A phenylalanine on a loop of the acyl carrier protein from Pseudoxanthomonas is the most distinctive residue of the site addressed here by a nanobody. Aliphatic side chains lie beside it, and several aspartates border the patch. Every statement about binding below derives from a predicted assessment of the interface, and the structures too are computed, not measured.

Target sequence: MPQKQQIKEFILQNFLFSDDPSAVGDQDSLIQGGIIDSTGIHELVFFLEDAFKLQIAAEEMTPANFDTIQTVDAFVSRKLAVAV

Starting nanobody, numbered sequentially along the chain: DVQLVESGGGLVQPGGSLRLSCAASGFTSGIISMGWFRQAPGKEREFIGAINVRSGRLFYAVSVKGRFTISRDNSKNTLYLQMNSLRPEDTAVYYCAAFVKDSERNLVKFYWGQGTLVTVSS

Folding the sequences together gives this model.
């Protein structure tokens, strides 16, 4: 399964209660509209750490890294590149 | 421009039933899902359940599964929560919520109602 698709499916199911990939665009803000708040960022981080075997520092839990599906996907890719 | 108004709260005895309604207005399109949350005094907000508007798929928290039922009337744009076998721990303010794609602003939005109080006490 593609990495972005796995991230998108988690966000759809857990924050939007949807199984339709067209319900949200990859560049739609998740934070500005209140879908993901600070608690939601922690829930997403727990998922990412488990699914991709990452460690994510508190300083990395920022809106810049988690505001959209696209930025979350890019962040995970950067973490995986360093983890090697 | 989006408004959610809950009604149907009140006092009910343990083991009783109550039906909450949520009237939605101001929505044009982009509703992804609607749901119910609750918050008891001094506690964090708790997810109760939701319905996906397009598919009709239902989601329930474990704490209410089998006791609460969510339904929606598309013709009236109304969300319902049927609560059966009520317990004192179900006492809370119940909030209707909507999850909406705002294509003009390229974001997804979360909307809450003002809440309706449900008290379960003998």
């Amino acid at each position: 399964m593609p990495q972005k698709q796995q991230i998108k499916e988690f966000i759809l199911q857990n924050f939007l209660f949807s199984d339709d990939p067209s319900a949200v665009g990859d560049q739609d803000s998740l934070i500005q509209g209140g879908i993901i708040d600070s608690t939601g960022i922690h829930e997403l981080v727990f998922f990412l750490e488990d699914a991709f075997k990452l460690q994510i520092a508190a300083e990395e839990m920022t809106p810049a890294n988690f505001d959209t599906i696209q930025t979350v996907d890019a962040f995970v890719s950067r973490k995986l590149a360093v983890a090697v | 421009d989006v408004q959610l108004v809950e009604s149907g709260g009140g006092l009910v005895q343990p083991g009783g039933s109550l039906r909450l309604s949520c009237a939605a207005s101001g929505f044009t399109s982009g509703i992804i899902s609607m749901g119910w949350f609750r918050q008891a005094p001094g506690k964090e907000r708790e997810f109760i359940g939701a319905i996906n508007v397009r598919s009709g798929r239902l989601f329930y928290a474990v704490s209410v599964k089998g006791r609460f039922t969510i339904s929606r009337d598309n013709s009236k744009n109304t969300l319902y929560l049927q609560m059966n076998s009520l317990r004192p721990e179900d006492t809370a303010v119940y909030y209707c919520a909507a999850f909406v794609k705002d294509s003009e602003r390229n974001l997804v939005k979360f909307y809450w109602g003002q809440g309706t109080l449900v008290t379960v006490s003998s």

At the start, binder residues Ser33, Phe47, Ala50, Phe59 and Phe99 surround target Phe17, and binder Asn52 hydrogen-bonds to its backbone. CDR3 pairs with the backbone of target Ser29 and Gly33, while binder Arg54, Arg57 and Lys101 form salt bridges with target Asp20, Asp19 and Asp28, respectively. All mutations are in the binder, and each mutant is built on and compared with the best design so far.

I32L+F99M alters Ile32, which rests against target Leu16 and Ala23, and Phe99, which contacts target Leu16, Phe17 and Ile35. The mutant scores far below the starting design. It has no reliable pose. Both replacements are hydrophobic, so shape probably matters at one or both positions.

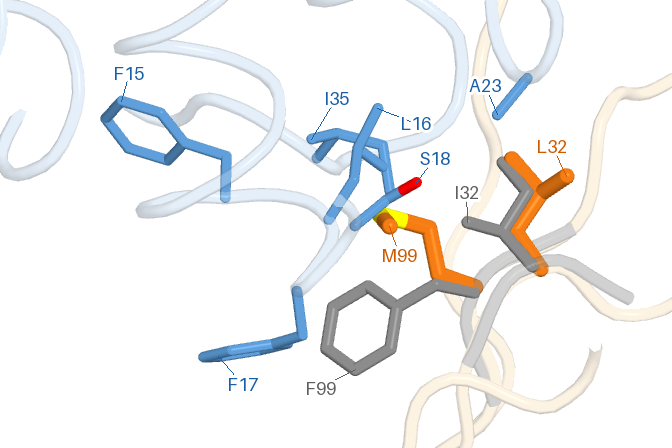
I32L+F99M laid onto the earlier pose near target Leu16, Phe17, Ala23 and Ile35, with old side chains gray, new ones orange and target residues blue. The close-ups each come from a single predicted structure, whose polar contacts are dashed; some don't hold up in repeat predictions, and the text doesn't count them.

S33Y+K109L replaces a serine that touches target Phe17 and bonds to the Leu16 backbone, along with a lysine lying against target Gly33. Predicted affinity decreases. The nanobody docks differently, with Tyr33 contacting target Phe46 and hydrogen-bonding to target Glu49, and Leu109 grazing target Asn14. Tyrosine may be too large for the serine's original place.

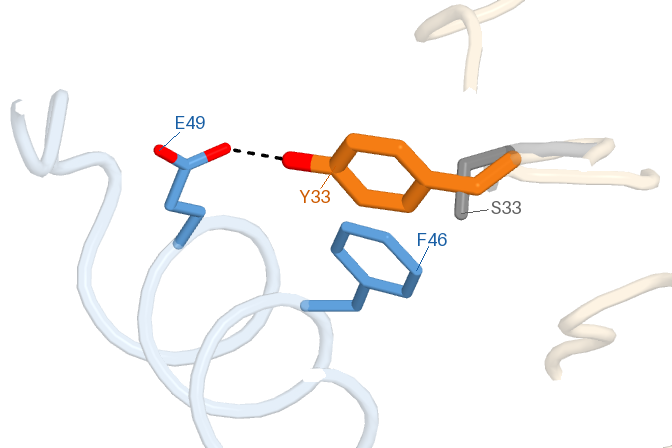
S33Y near target Phe46 and Glu49, with the old binder laid onto the new pose.

In R57K+V108Y, the original arginine pairs with target Asp19, and the valine sits among target Leu16, Val24, Leu30 and Ile35. This mutant is predicted to bind far worse, and no dependable pose emerges. Lysine preserves the charge, so crowding by tyrosine is the likelier cause, although the two mutations are not separated.

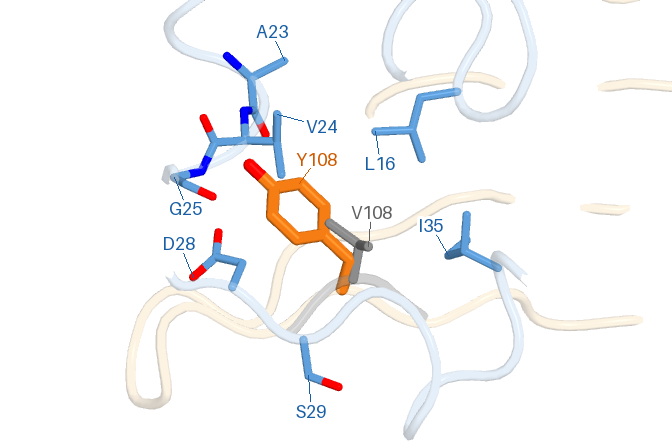
V108Y laid onto the earlier pose among target Leu16, Val24, Asp28 and Ile35.

V108D changes only that valine, whose backbone also bonds to target Ser29. Predicted affinity decreases sharply, and the nanobody cannot be placed with confidence. Aspartate is close to valine in size, so the probable cost is burying a charge among hydrocarbon side chains, near the like charge of target Asp28.

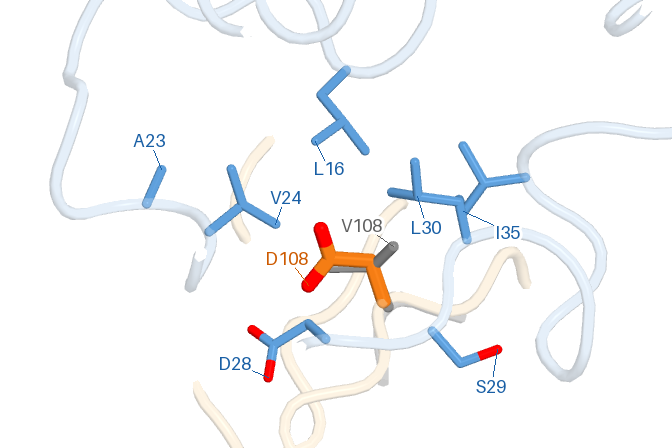
V108D laid onto the earlier pose among target Leu16, Val24, Asp28, Leu30 and Ile35.

V53L+S103P involves a CDR2 valine and a CDR3 serine, neither in consistent contact with the target. The mutant scores far below the starting design and lacks a reliable pose. Contacts do not explain this result, though proline might distort CDR3 by restricting its backbone.

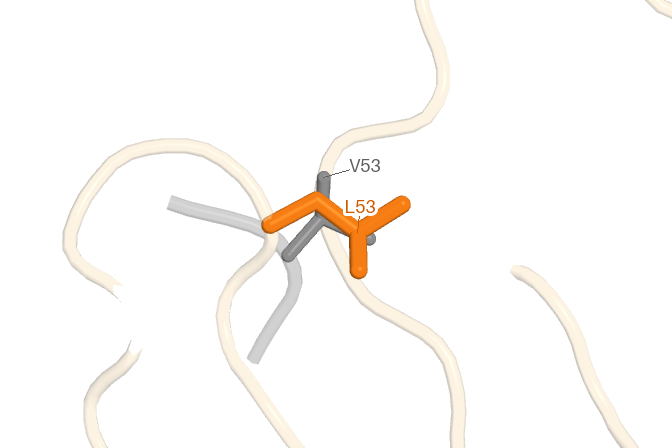
V53L, with no target residue close enough to be drawn.

F99I+V108I changes the phenylalanine contacting target Leu16, Phe17 and Ile35 and the valine contacting target Leu16, Val24, Leu30 and Ile35. Predicted affinity increases, and both mutations are carried forward. Ile99 keeps the phenylalanine's partners. Ile108 retains the backbone bond to target Ser29 and lies against target Val24, Asp28, Leu30 and Ile35, while both it and binder Ile32 lose contact with target Leu16 in this model. The two isoleucines may fit the aliphatic patch more closely, but neither can be credited alone.

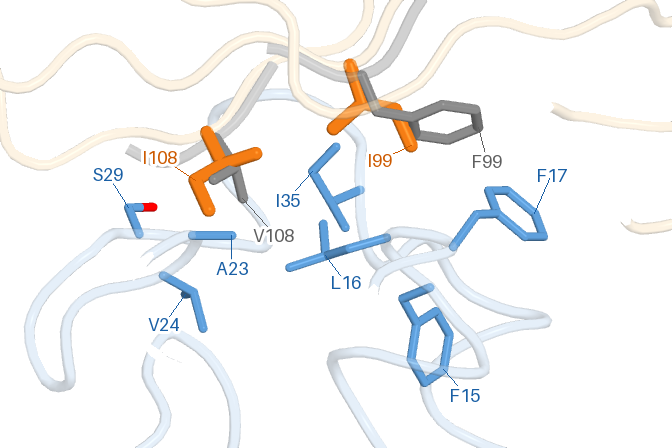
F99I+V108I beside target Leu16, Phe17, Val24 and Ile35.

L107I moves the branch point of a side chain that rests on target Ser29. The mutant is predicted to bind better and becomes the best design so far. Ile107 only brushes target Asp28, Ser29, Gln32 and Gly33, so contacts do not account for the gain. One possibility is that a β-branched residue favors the extended backbone with which CDR3 meets the target.

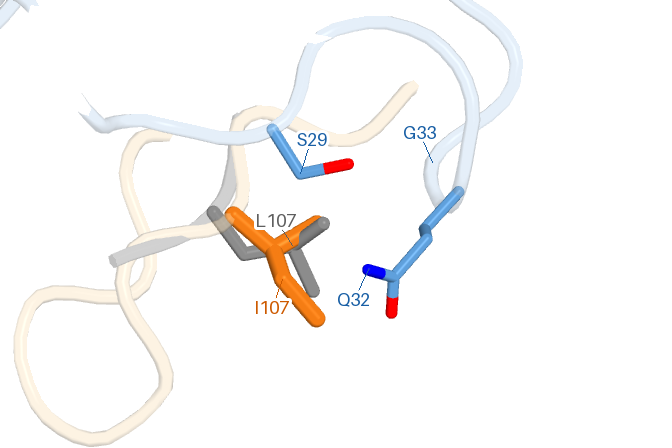
L107I beside target Ser29, Gln32 and Gly33.

S33G+S55N removes the side chain of Ser33, which bonds to the backbone of target Leu16, and enlarges Ser55, which just reaches target Asp19. The result scores far below the best design so far. No trustworthy pose is found. Loss of the hydroxyl and the added flexibility of glycine are plausible causes, though Asn55 may contribute.

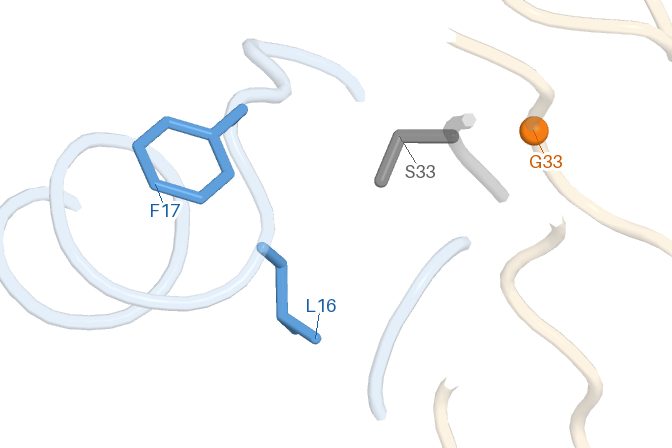
S33G beside target Leu16 and Phe17.

K101R+N106R replaces the lysine paired with target Asp28 and an asparagine whose backbone bonds to target Ser29. This mutant scores above the best design so far, and both arginines are retained. Arg101 keeps the salt bridge, lies against target Val24 and hydrogen-bonds to the backbone of target Ser22. Arg106 keeps the backbone bond and adds packing and a hydrogen bond with target Gln27. Arginine's reach and multiple donors probably suit this acidic edge, although each mutation's share is unknown.

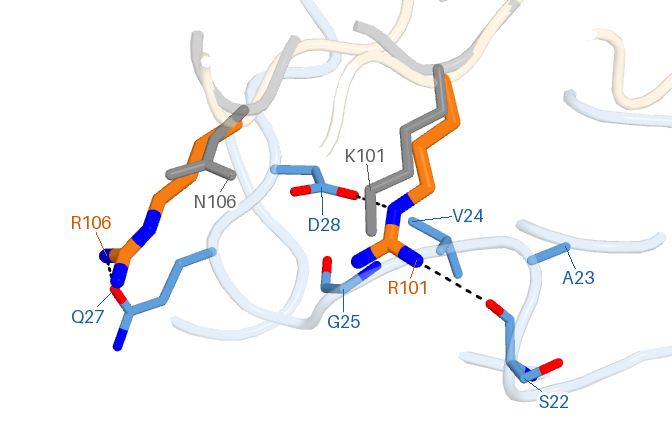
K101R+N106R beside target Ser22, Val24, Gln27 and Asp28.

N52F+F59V alters Asn52, which hydrogen-bonds to target Ser18 and the Phe17 backbone, and Phe59, which leans on target Phe17. A large decrease in predicted affinity follows. The pose shifts, neither new residue holds a consistent contact, and CDR3 loses interactions with target Ser22, Gly34 and Ile35. Disrupting the pocket for target Phe17 appears to unsettle the wider interface.

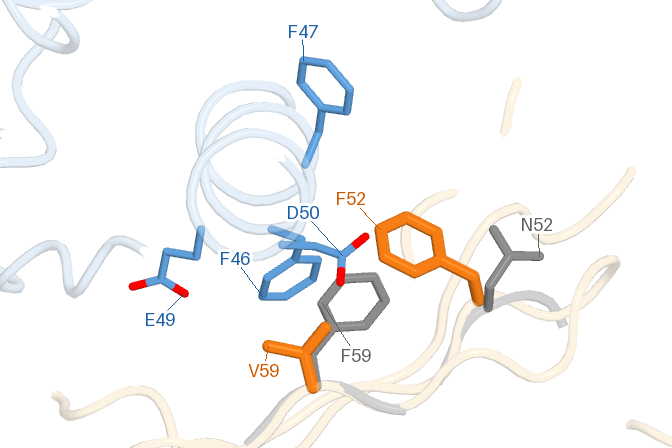
N52F+F59V with target Phe46, Phe47, Glu49 and Asp50, the old binder laid onto the new pose.

S33L+I108Y changes the serine next to target Leu16 and Phe17 and the isoleucine that now contacts target Leu16, Val24, Asp28, Leu30 and Ile35. The mutant is predicted to bind far worse, with no reliable placement. As with the earlier tyrosines at these positions, limited space is a likely reason, and leucine also lacks the serine's hydroxyl.

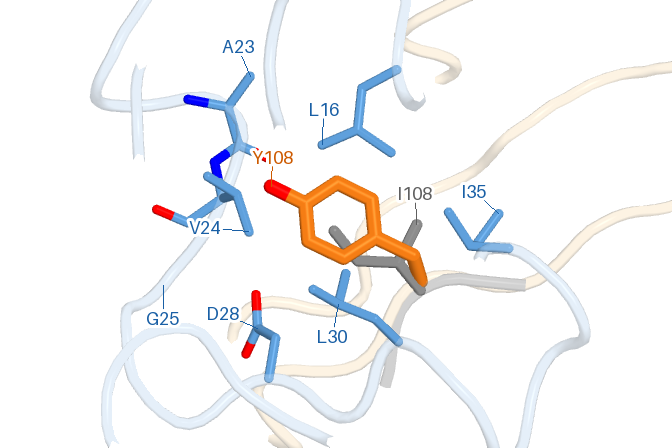
I108Y laid onto the earlier pose among target Leu16, Val24, Leu30 and Ile35.

F59S+I108S puts serines in place of the ring against target Phe17 and the isoleucine in the aliphatic patch. It scores far below the best design so far. Ser59 makes no lasting contact, while Ser108 touches target Ile35 and bonds to the backbone of target Ala23. Binder Asn52 loses its hydrogen bonds, and binder Ile99 parts from target Ile35. The new polar bond seems a poor substitute for hydrophobic burial.

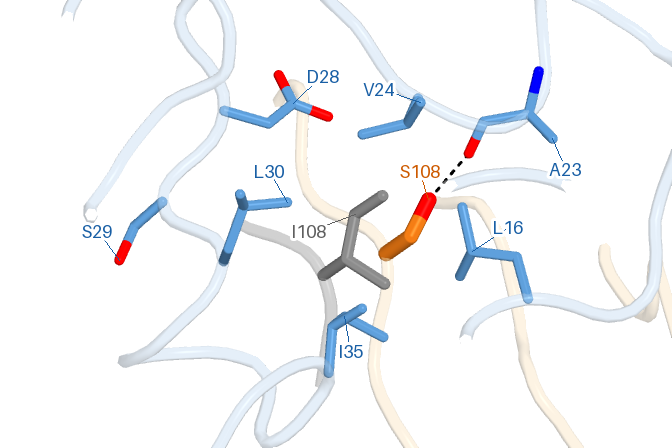
I108S among target Leu16, Ala23, Val24, Leu30 and Ile35.

R54K exchanges the arginine paired with target Asp20 for another basic residue. Predicted affinity is essentially unchanged, and the mutation is not adopted. Lys54 forms the same salt bridge, which suggests that either cation serves. Elsewhere, binder Arg106 stops packing against target Gln27 without evident cost.

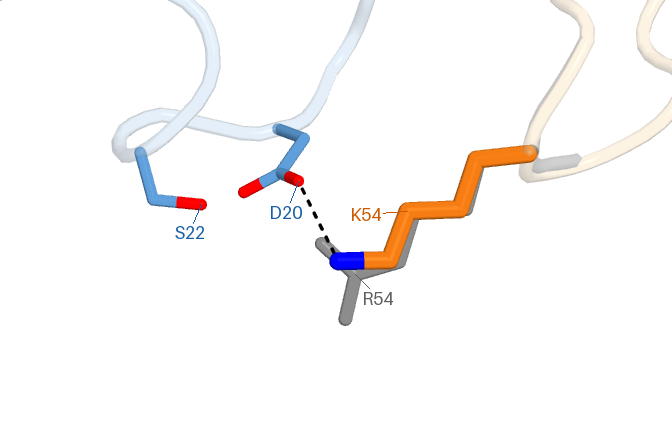
R54K beside target Asp20 and Ser22.

F59V, this time alone, shrinks the aromatic side chain adjoining target Phe17. The mutant is predicted to bind worse. Val59 still reaches target Phe17, but presumably covers less of it and cannot offer ring-to-ring contact. The loss is milder than with N52F+F59V, implying that replacing Asn52 adds a penalty.

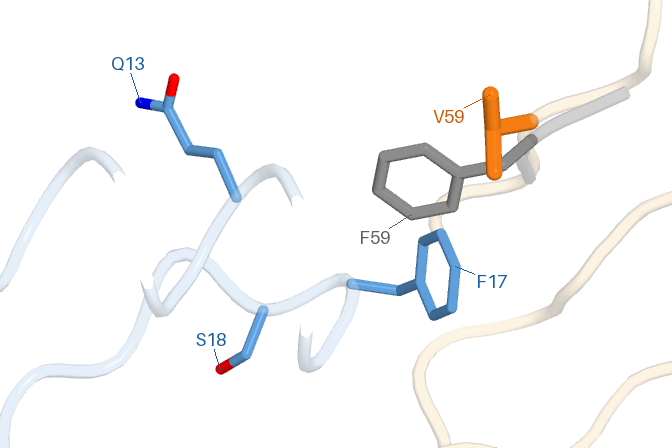
F59V beside target Gln13, Phe17 and Ser18.

A50L+I107L enlarges the alanine touching target Phe17 and restores leucine at position 107, where isoleucine now lies against target Gln32 and Gly33. Predicted affinity decreases. Leu50 still contacts target Phe17, while Leu107 keeps only target Gln32. Undoing the favorable L107I could explain the result, so the effect of Leu50 remains uncertain.

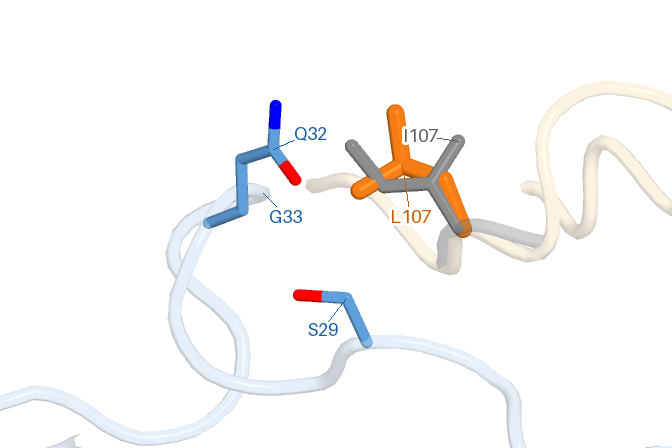
I107L beside target Ser29, Gln32 and Gly33.

R101G+R106E replaces the arginine engaging target Ser22, Val24 and Asp28 and the one engaging target Gln27 and Ser29. The mutant scores below the best design so far. Gly101 has no persistent partner. Glu106 keeps the packing and backbone bond but not the hydrogen bond to target Gln27, and binder Asn52 loses its bond to target Ser18. Removing a salt bridge while adding negative charge near target Asp28 is the likely cost.

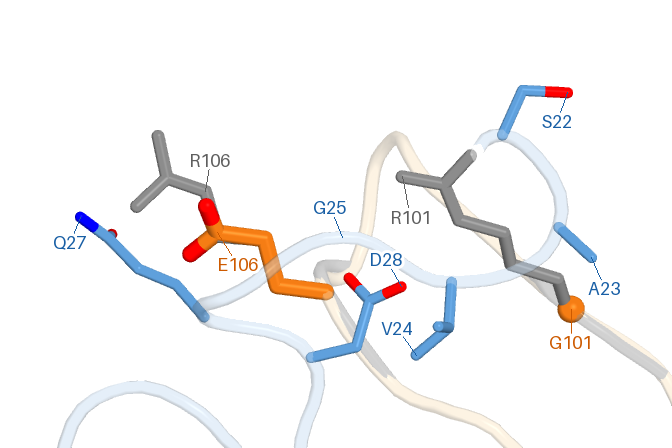
R101G+R106E beside target Ser22, Val24, Gln27 and Asp28.

I108R+F110M changes the isoleucine in the aliphatic patch and a phenylalanine that rests on target Gly34 and Ile35 while its backbone bonds to target Gly33. Predicted affinity decreases steeply, and the pose becomes uncertain. A long, charged arginine probably fits poorly among the target's hydrocarbon side chains, though losing the ring at 110 may also matter.

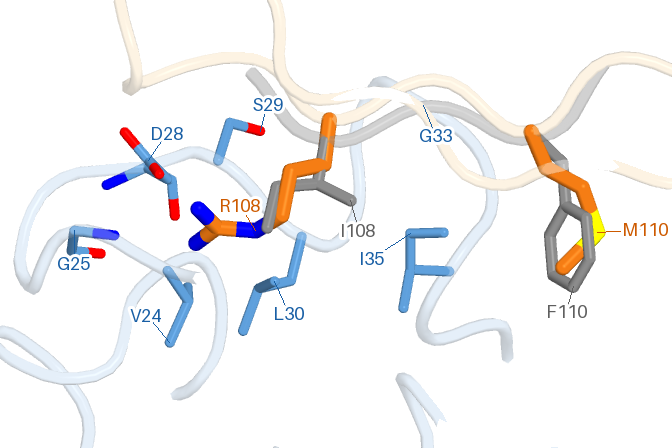
I108R+F110M laid onto the earlier pose near target Val24, Asp28, Leu30, Gly33 and Ile35.

I99V+R101Q shortens the isoleucine contacting target Leu16, Phe17 and Ile35 and neutralizes the position paired with target Asp28. This combination is predicted to bind far worse. Val99 no longer reaches target Phe17, Gln101 makes only a hydrogen bond to target Asp28, and binder Arg106 loses its packing against target Gln27. Because R101G+R106E gives up Arg101 at a smaller cost, the shorter side chain at 99 probably contributes.

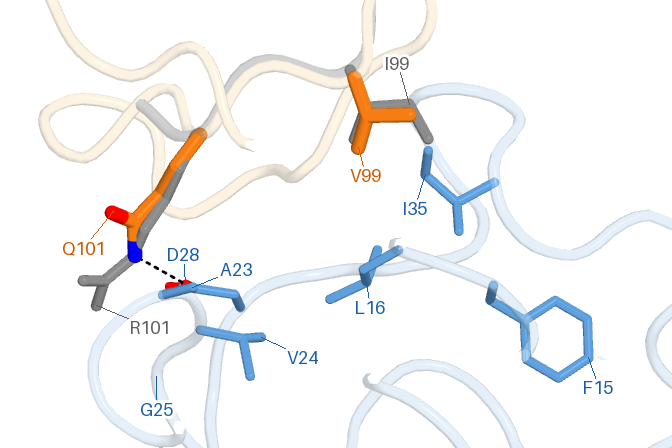
I99V+R101Q beside target Leu16, Val24, Asp28 and Ile35.

R106Y puts an aromatic ring in place of the arginine that touches and hydrogen-bonds to target Gln27. The mutant scores about level with the best design so far, and arginine stays. Tyr106 keeps only the backbone bond to target Ser29. The contacts with target Gln27 therefore seem dispensable.

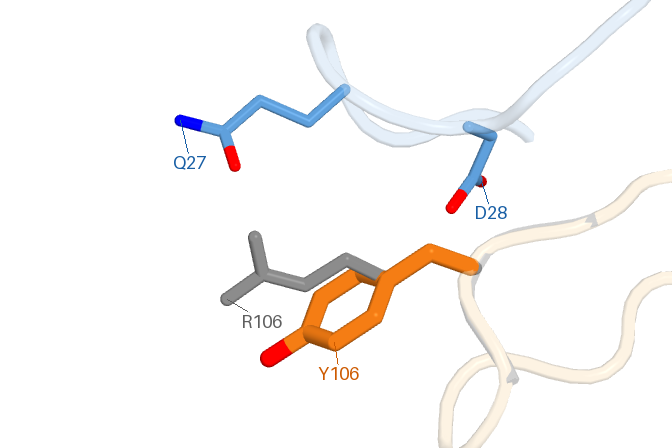
R106Y beside target Gln27 and Asp28.

The best design overall carries F99I+K101R+N106R+L107I+V108I, all in CDR3. It is predicted to bind far better than the starting nanobody, and its interface is modelled with confidence.

Final sequence: DVQLVESGGGLVQPGGSLRLSCAASGFTSGIISMGWFRQAPGKEREFIGAINVRSGRLFYAVSVKGRFTISRDNSKNTLYLQMNSLRPEDTAVYYCAAIVRDSERRIIKFYWGQGTLVTVSS

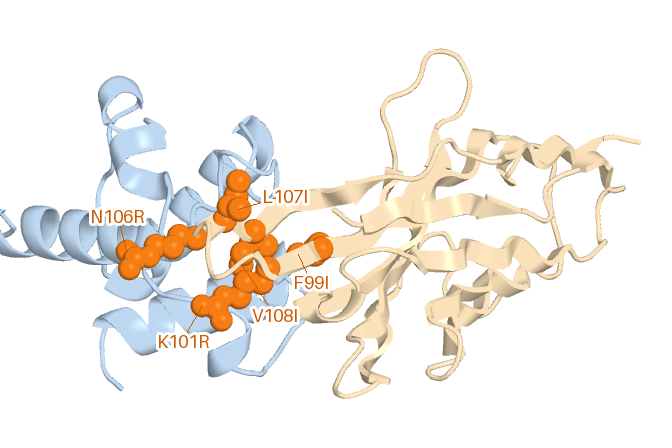
The final complex, with the target pale blue, the binder pale orange and the side chains that differ from the start shown as orange spheres.

The predictions favor a binder that encloses target Phe17 and fills the aliphatic patch beside it. Around Phe17, they favor an aromatic ring at binder position 59, isoleucine at 99, and the small hydrogen-bonding side chains of Ser33 and Asn52, with binder Phe47 and Ala50 completing the pocket. Against target Leu16, Val24, Leu30 and Ile35, they favor a branched aliphatic residue such as isoleucine at binder position 108. Isoleucine is also preferred to leucine at 107, within the CDR3 stretch whose backbone pairs with target Ser29 and Gly33.

At the acidic border, the predictions favor arginine at binder position 101 facing target Asp28, and accept either arginine or lysine at 54 facing target Asp20. Binder position 106 tolerates tyrosine as well as arginine. Although much of the evidence comes from paired mutations, the predictions argue against charged, polar or aromatic residues at binder position 108, bulky residues at 33 or 52, glycine at 33, smaller side chains at 59 or 99, and loss of the positive charge at 101.